A small helical protein poses an awkward chemical problem: its surface mixes greasy and charged side chains, and a binder has to cover the former without leaving the latter stripped of water and unpaired. Here the target was a LysR-family helix-turn-helix regulatory protein from Pseudomonadota, and the binder was a nanobody. All structures and binding effects came from computation rather than experiment.

Target sequence: MGLDDALIFTRVVEQHSFTSAAVTLGMQKSTVSRRIAQLEERLGVRLLNRTTRKLRLTEVGQAYYERCRQIM

Starting nanobody: EVQVVESGGGLVQPGGSLRLSCAASGFSSSYSILYMGWYRQAPGNQHERVAIITNPGVTGYPDSVKGRFTISRDNAKNTGYLQMNSLKSEDTAVYYCATVLIDPSLSLKLYWGQGTQVTVSS

Structure prediction before any mutation:
């Protein structure tokens, strides 16, 4: 759960695209989106802004990305 | 066992001030606080986020409290603070602290405190 979710999230952020991240990870786009949504649901907070056409990190999302980058 | 405990609520007159504390404890030094946020709920309403602070120190506030509320933290004590100034009757609510911990495997876990009542009334 932790490392796999961290990898998926990091790829989406770095590539600014669910589609591009899915290709890179060898996953379906719907699976990438669902895994991130499930993580957000368990946390009760958003990591990505879902209300715009562009991917944007929330404040929590930026902090998580920075931590993931440090570890990975 | 991880605990998140709020304190500092009470009854105050309009225009007054209160300082809330959120103390997080019961986790090993291998964990860190990624995020600490203050949320409030008045009867019949959904939770409203009123302040956040992240690990690198980025803060955020909605327009309803911007300029009146200030979040800060003391990392040595794993404690965050919410300074609430110029309080209004619409600020009356139970205030909850939410703390997100991250472990070395990049797992996140959210903890809520019990809530502390803030009442702004003449």

Numbering runs sequentially along each chain, not by an antibody scheme. Each design was built on the best so far, called the parent.

## Design 1: positions 35 and 108

Tyr35Leu + Leu108Glu altered CDR1 and CDR3 of the starting nanobody, which could not be placed reliably on the target. Predicted affinity fell. The variant's position was also uncertain, so contacts offered no explanation.

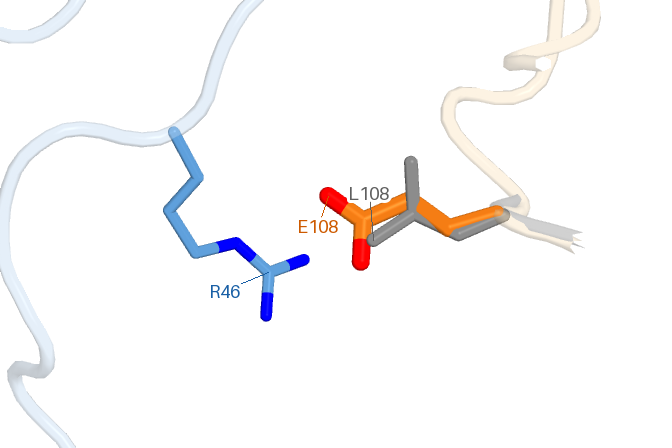
Leu108Glu near target Arg46, with the old binder laid onto the new pose (old side chain gray, new orange, target residues blue). The close-ups each come from a single predicted structure, whose polar contacts are dashed; the text goes by what most predictions agree on, which may be fewer bonds.

## Design 2: positions 108 and 110

Leu108Val + Leu110Asp replaced two CDR3 leucines whose partners were unknown. The pair was predicted to weaken binding. Again there was no trustworthy interface to interpret.

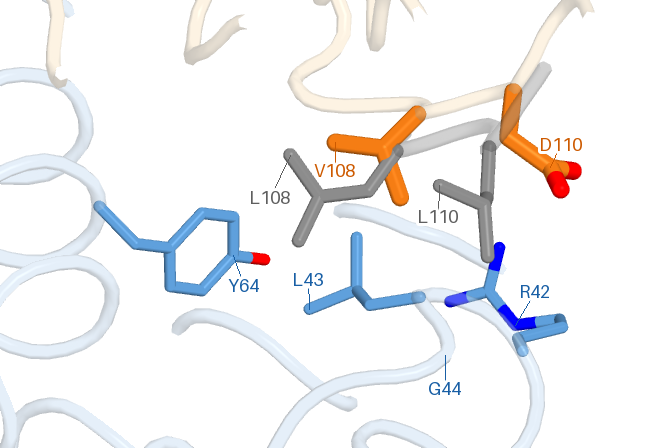
Leu108Val + Leu110Asp with target Arg42, Leu43, Gly44 and Tyr64.

## Design 3: position 55

Asn55Asp put a negative charge into CDR2, at a residue with no assignable contacts. Predicted affinity rose, and this became the parent. The nanobody now took a defined position, with Asp55 forming a salt bridge to target Arg67. As the side chain's shape hardly changed, charge pairing was the likely cause.

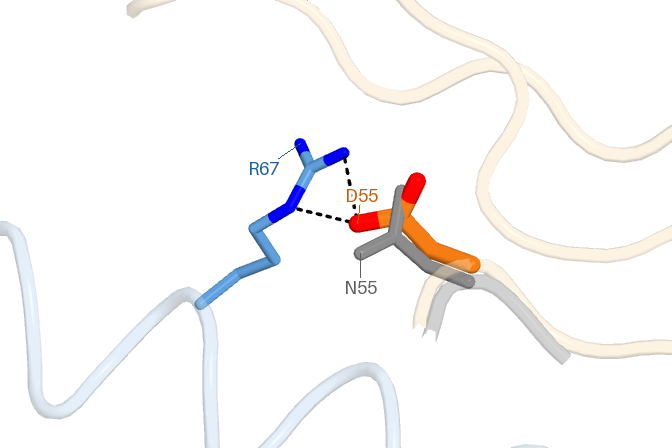
Asn55Asp with target Arg67.

## Design 4: positions 35 and 110

In Tyr35Phe + Leu110Arg, the old tyrosine had rested on target Val45 and Val60, and the leucine on Leu43. The changes were predicted to strengthen binding, and both were kept. Phe35 held the same valines, while Arg110 lay against target Leu43 and hydrogen-bonded to the backbone of Arg42 and Leu43. Binder Ile52 lost contact with target Glu59. Shedding a hydroxyl beside nonpolar residues could have helped, as could the new bonds.

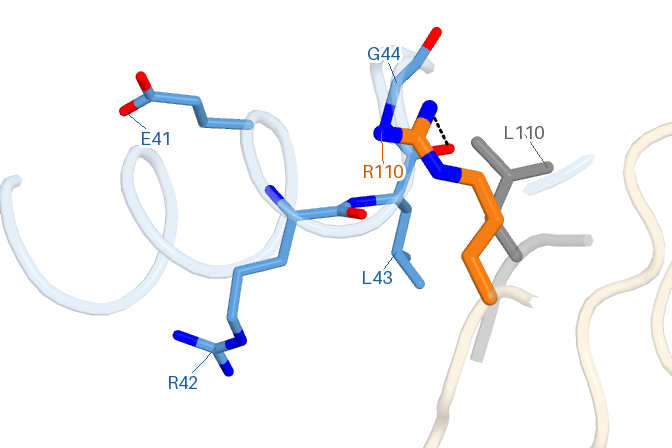
Leu110Arg alongside target Glu41, Arg42, Leu43 and Gly44.

## Design 5: positions 52 and 106

Next came Ile52Leu + Leu106Gly. Ile52 had only grazed target Val45 and Val60, whereas Leu106 touched Ala6, Arg67, Cys68 and Ile71 and made a backbone hydrogen bond to Tyr64. Predicted affinity rose, giving a new parent. Leu52 settled against target Val60, and Gly106 retained just the backbone bond. Better packing at 52 or greater backbone freedom at 106 may have outweighed the lost contacts.

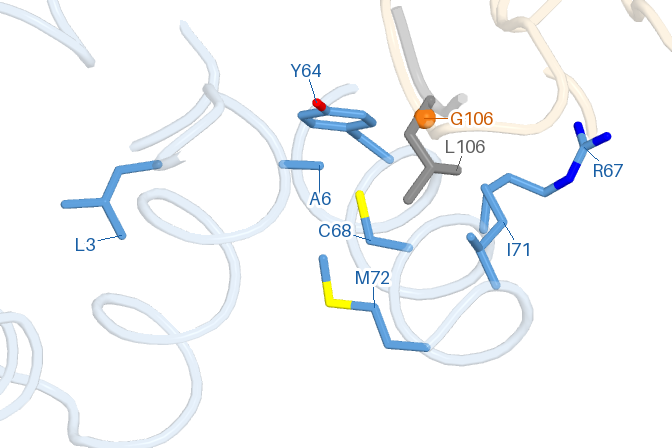
Leu106Gly with target residues including Ala6, Tyr64, Arg67, Cys68 and Ile71.

## Design 6: positions 32 and 104

Ser32Trp + Pro104Tyr replaced a serine hydrogen-bonded to target Arg67 and a proline that brushed Ile71. Binding was predicted to weaken. Trp32 leaned on the arginine without the hydrogen bond, and Tyr104 remained marginal, suggesting that bulk was a poor substitute for the polar contact.

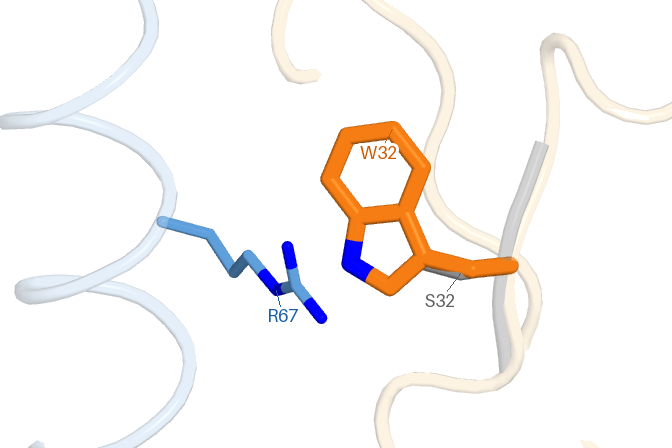
Ser32Trp beside target Arg67.

## Design 7: position 60

Gly60Asn added a side chain at a CDR2 position with no consistent target contact. It was predicted to strengthen binding and was carried forward. Asn60 hydrogen-bonded to target Glu59, which apparently more than repaid the loss of binder Arg110's bond to the target Arg42 backbone.

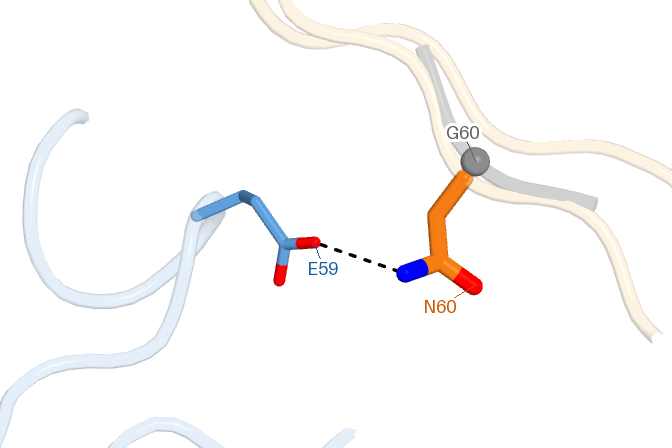
Gly60Asn with target Glu59.

## Design 8: positions 106 and 108

Gly106Ala + Leu108Trp enlarged both the glycine bonded to target Tyr64 and the leucine lying on Leu43 and Tyr64. Predicted affinity fell sharply. The complex lost its defined arrangement, so crowding of CDR3 was only a guess.

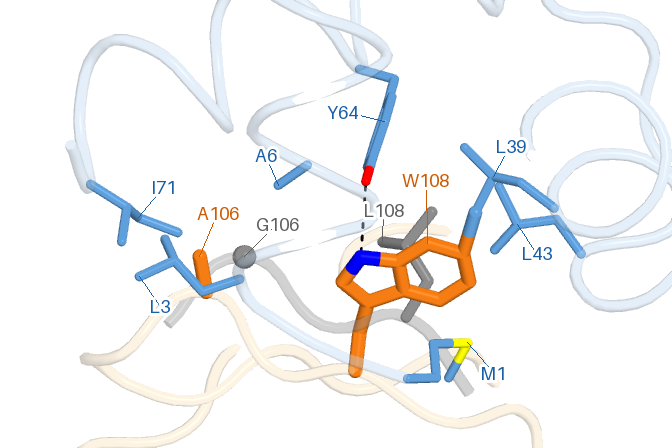
Gly106Ala + Leu108Trp with target residues including Leu39, Leu43, Tyr64 and Ile71.

## Design 9: positions 100 and 108

Val100Leu + Leu108Asp changed two residues that touched target Leu43, the latter also reaching Tyr64. This was predicted to weaken binding greatly. No reliable complex emerged, though placing a carboxylate against that nonpolar patch would plausibly be costly.

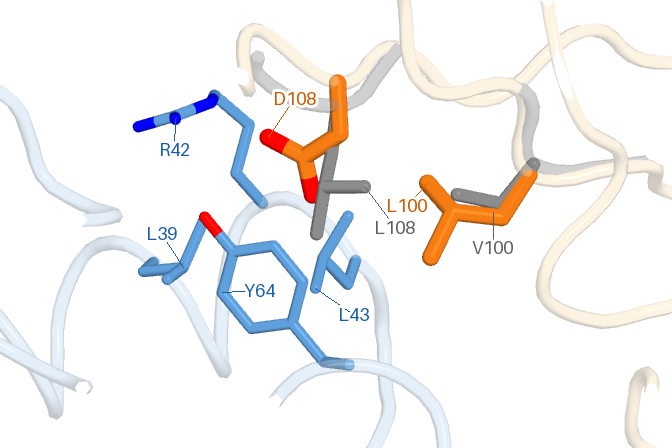
Val100Leu + Leu108Asp laid onto the parent's pose, with target Leu39, Arg42, Leu43 and Tyr64.

## Design 10: positions 32 and 35

Ser32Arg + Phe35Leu replaced the serine bonded to target Arg67 and the ring covering Val45 and Val60. A large fall in predicted affinity followed. Arg32 lay against target Arg67, bringing like charges together. Leu35 reached only Val60, and binder Leu52 and Thr54 lost their respective contacts with target Val60 and Glu59. Repulsion and looser packing may both have contributed.

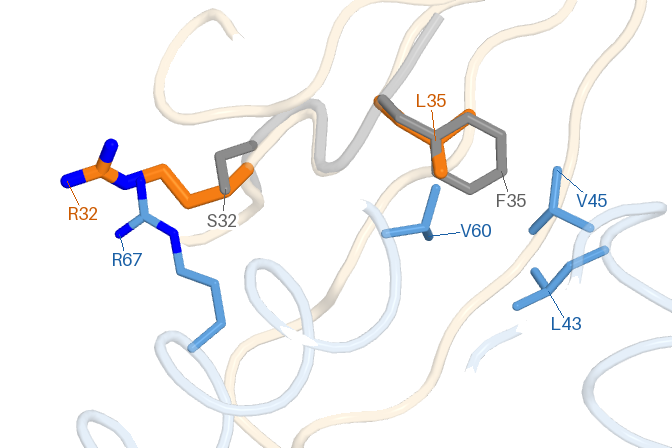
Ser32Arg + Phe35Leu with target Leu43, Val45, Val60 and Arg67.

## Design 11: positions 60 and 105

Before Asn60Lys + Ser105Gly, the asparagine hydrogen-bonded to target Glu59 and the serine skimmed Ala6 and Ile71. Predicted affinity stayed about level, and the parent was retained. Lys60 met target Glu59 in a salt bridge, Gly105 stayed peripheral, and binder Arg110 regained its bond to target Arg42. The ion pair's attraction may have been offset by the cost of shedding water.

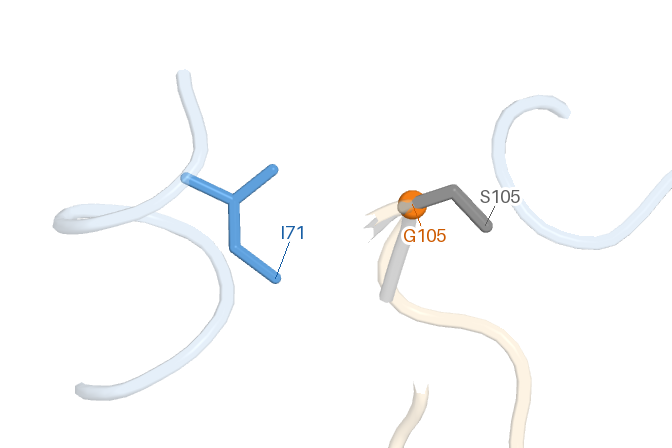
Ser105Gly near target Ile71.

## Design 12: positions 52 and 106

Leu52Ile + Gly106Leu restored the starting residues where leucine touched target Val60 and glycine bonded to Tyr64. The reversal was predicted to weaken binding. Yet Ile52 still met Val60, while Leu106 kept the backbone bond and added target Ala6, Arg67, Cys68, Ile71 and Met72. Binder Thr54 also gained target Ala63. These richer contacts did not explain the result.

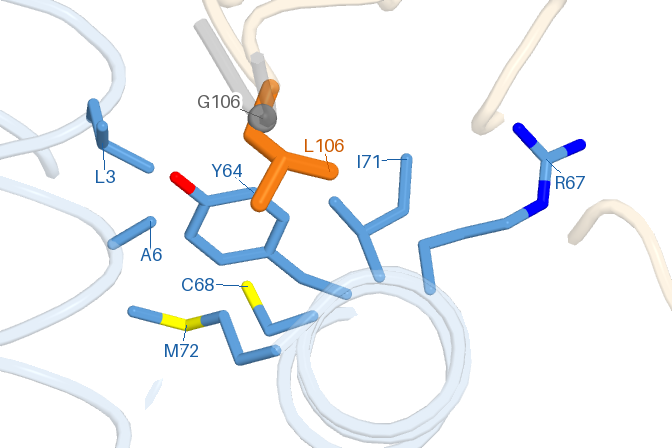
Gly106Leu with target residues including Ala6, Tyr64, Arg67, Cys68, Ile71 and Met72.

## Design 13: positions 35 and 60

Phe35Leu + Asn60Asp exchanged the ring on target Val45 and Val60 and the amide bonded to Glu59. Predicted affinity fell steeply. The nanobody's placement became uncertain, so repulsion between its Asp60 and target Glu59 remained conjecture, as did the cost of losing the ring.

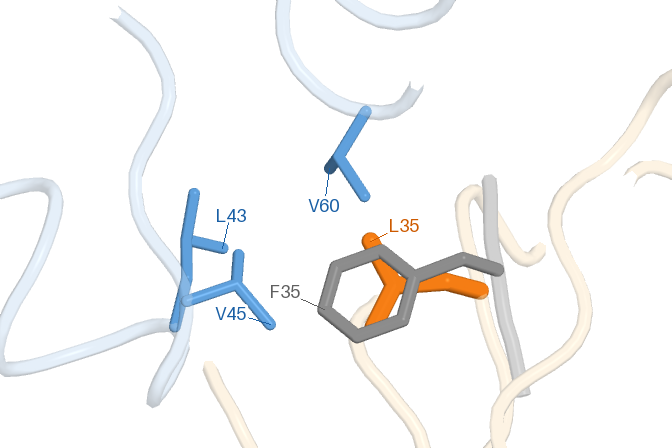
Phe35Leu with target Leu43, Val45 and Val60.

## Design 14: position 58

Val58Ser made a residue resting on target Glu59 smaller and polar. Predicted binding was essentially unchanged, and the parent kept its valine. Serine preserved the contact, suggesting little need for a hydrophobic group here, and binder Arg110 recovered its bond to target Arg42.

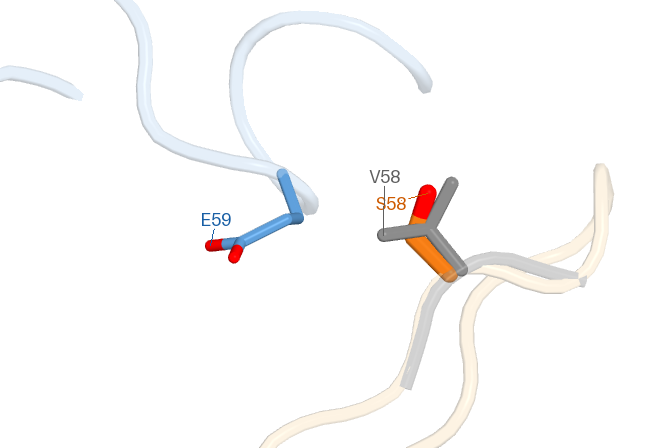
Val58Ser beside target Glu59.

## Design 15: position 52

Leu52Val shortened a side chain seated against target Val60. This alone was predicted to weaken binding substantially. Val52 scarcely reached target Val45 and Val60, so leucine's length probably mattered. The bond from binder Arg110 to target Arg42 returned without compensating.

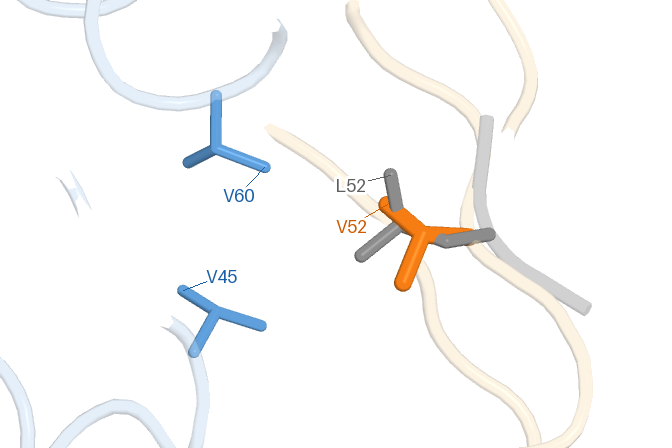
Leu52Val with target Val45 and Val60.

## Design 16: positions 35 and 103

Phe35Leu + Asp103Phe replaced the ring over target Val45 and Val60 and an aspartate at the fringe of Ile71. Predicted affinity fell far below the parent's. Phe103 stayed peripheral and Leu35 touched only Val60. Binder Leu52 and Thr54 both left target Val60, and Thr54 also left Glu59. The resemblance to design 10 suggested that the ring at 35 supported neighbouring CDR2 packing.

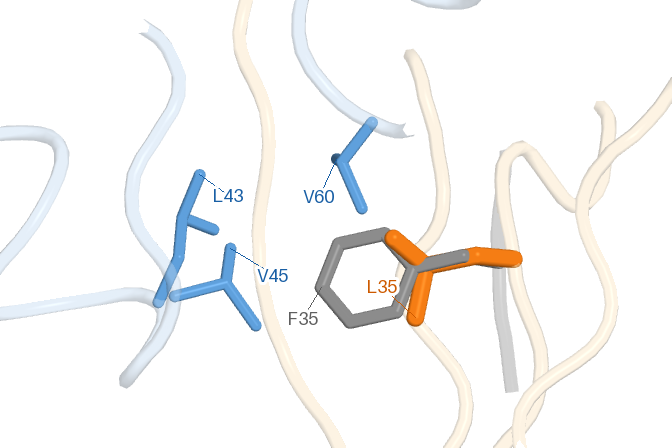
Phe35Leu alongside target Leu43, Val45 and Val60.

## What the target wants

The best was design 7, carrying Tyr35Phe + Ile52Leu + Asn55Asp + Gly60Asn + Leu106Gly + Leu110Arg. Its interface was confidently modelled, and its predicted affinity stood far above the starting nanobody's.

Final sequence: EVQVVESGGGLVQPGGSLRLSCAASGFSSSYSILFMGWYRQAPGNQHERVALITDPGVTNYPDSVKGRFTISRDNAKNTGYLQMNSLKSEDTAVYYCATVLIDPSGSLKRYWGQGTQVTVSS

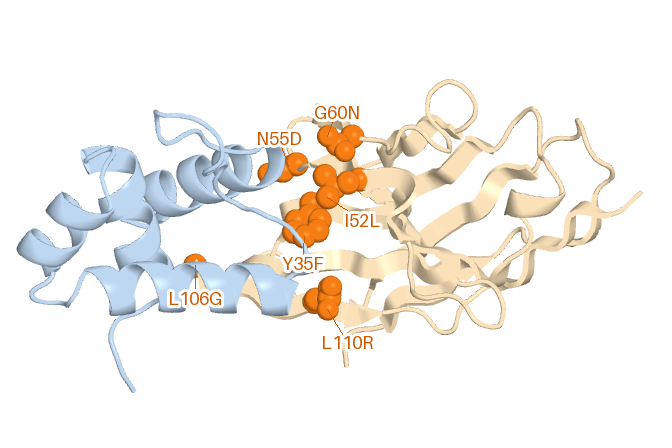
The final complex, with the target pale blue, the binder pale orange and side chains that differ from the start as orange spheres.

The predictions favored a closely fitted hydrophobic centre. Binder Phe35 and Leu52 covered the target's Val45 and Val60 patch, while Leu34, Val100, Ile102 and Leu108 covered the surface around target Leu43 and Tyr64. Leucine's advantage over valine at 52 was isolated, whereas support for a ring at 35 and leucine at 108 came only from paired changes.

Around that centre, they favored complementary polar groups: binder Asp55 and probably Ser32 facing target Arg67, and a hydrogen-bond donor such as asparagine or lysine at 60 facing target Glu59. Binder Arg110, bonding to the target Leu43 backbone, and Gly106, bonding to Tyr64, each arrived with another change and could not be credited alone.

The predictions disfavored designs that shrank binder positions 35 or 52, resized or charged 108, or set like charges opposite target Arg67 or Glu59. Extra bulk near target Ile71 never accompanied a predicted gain, even when it added contacts.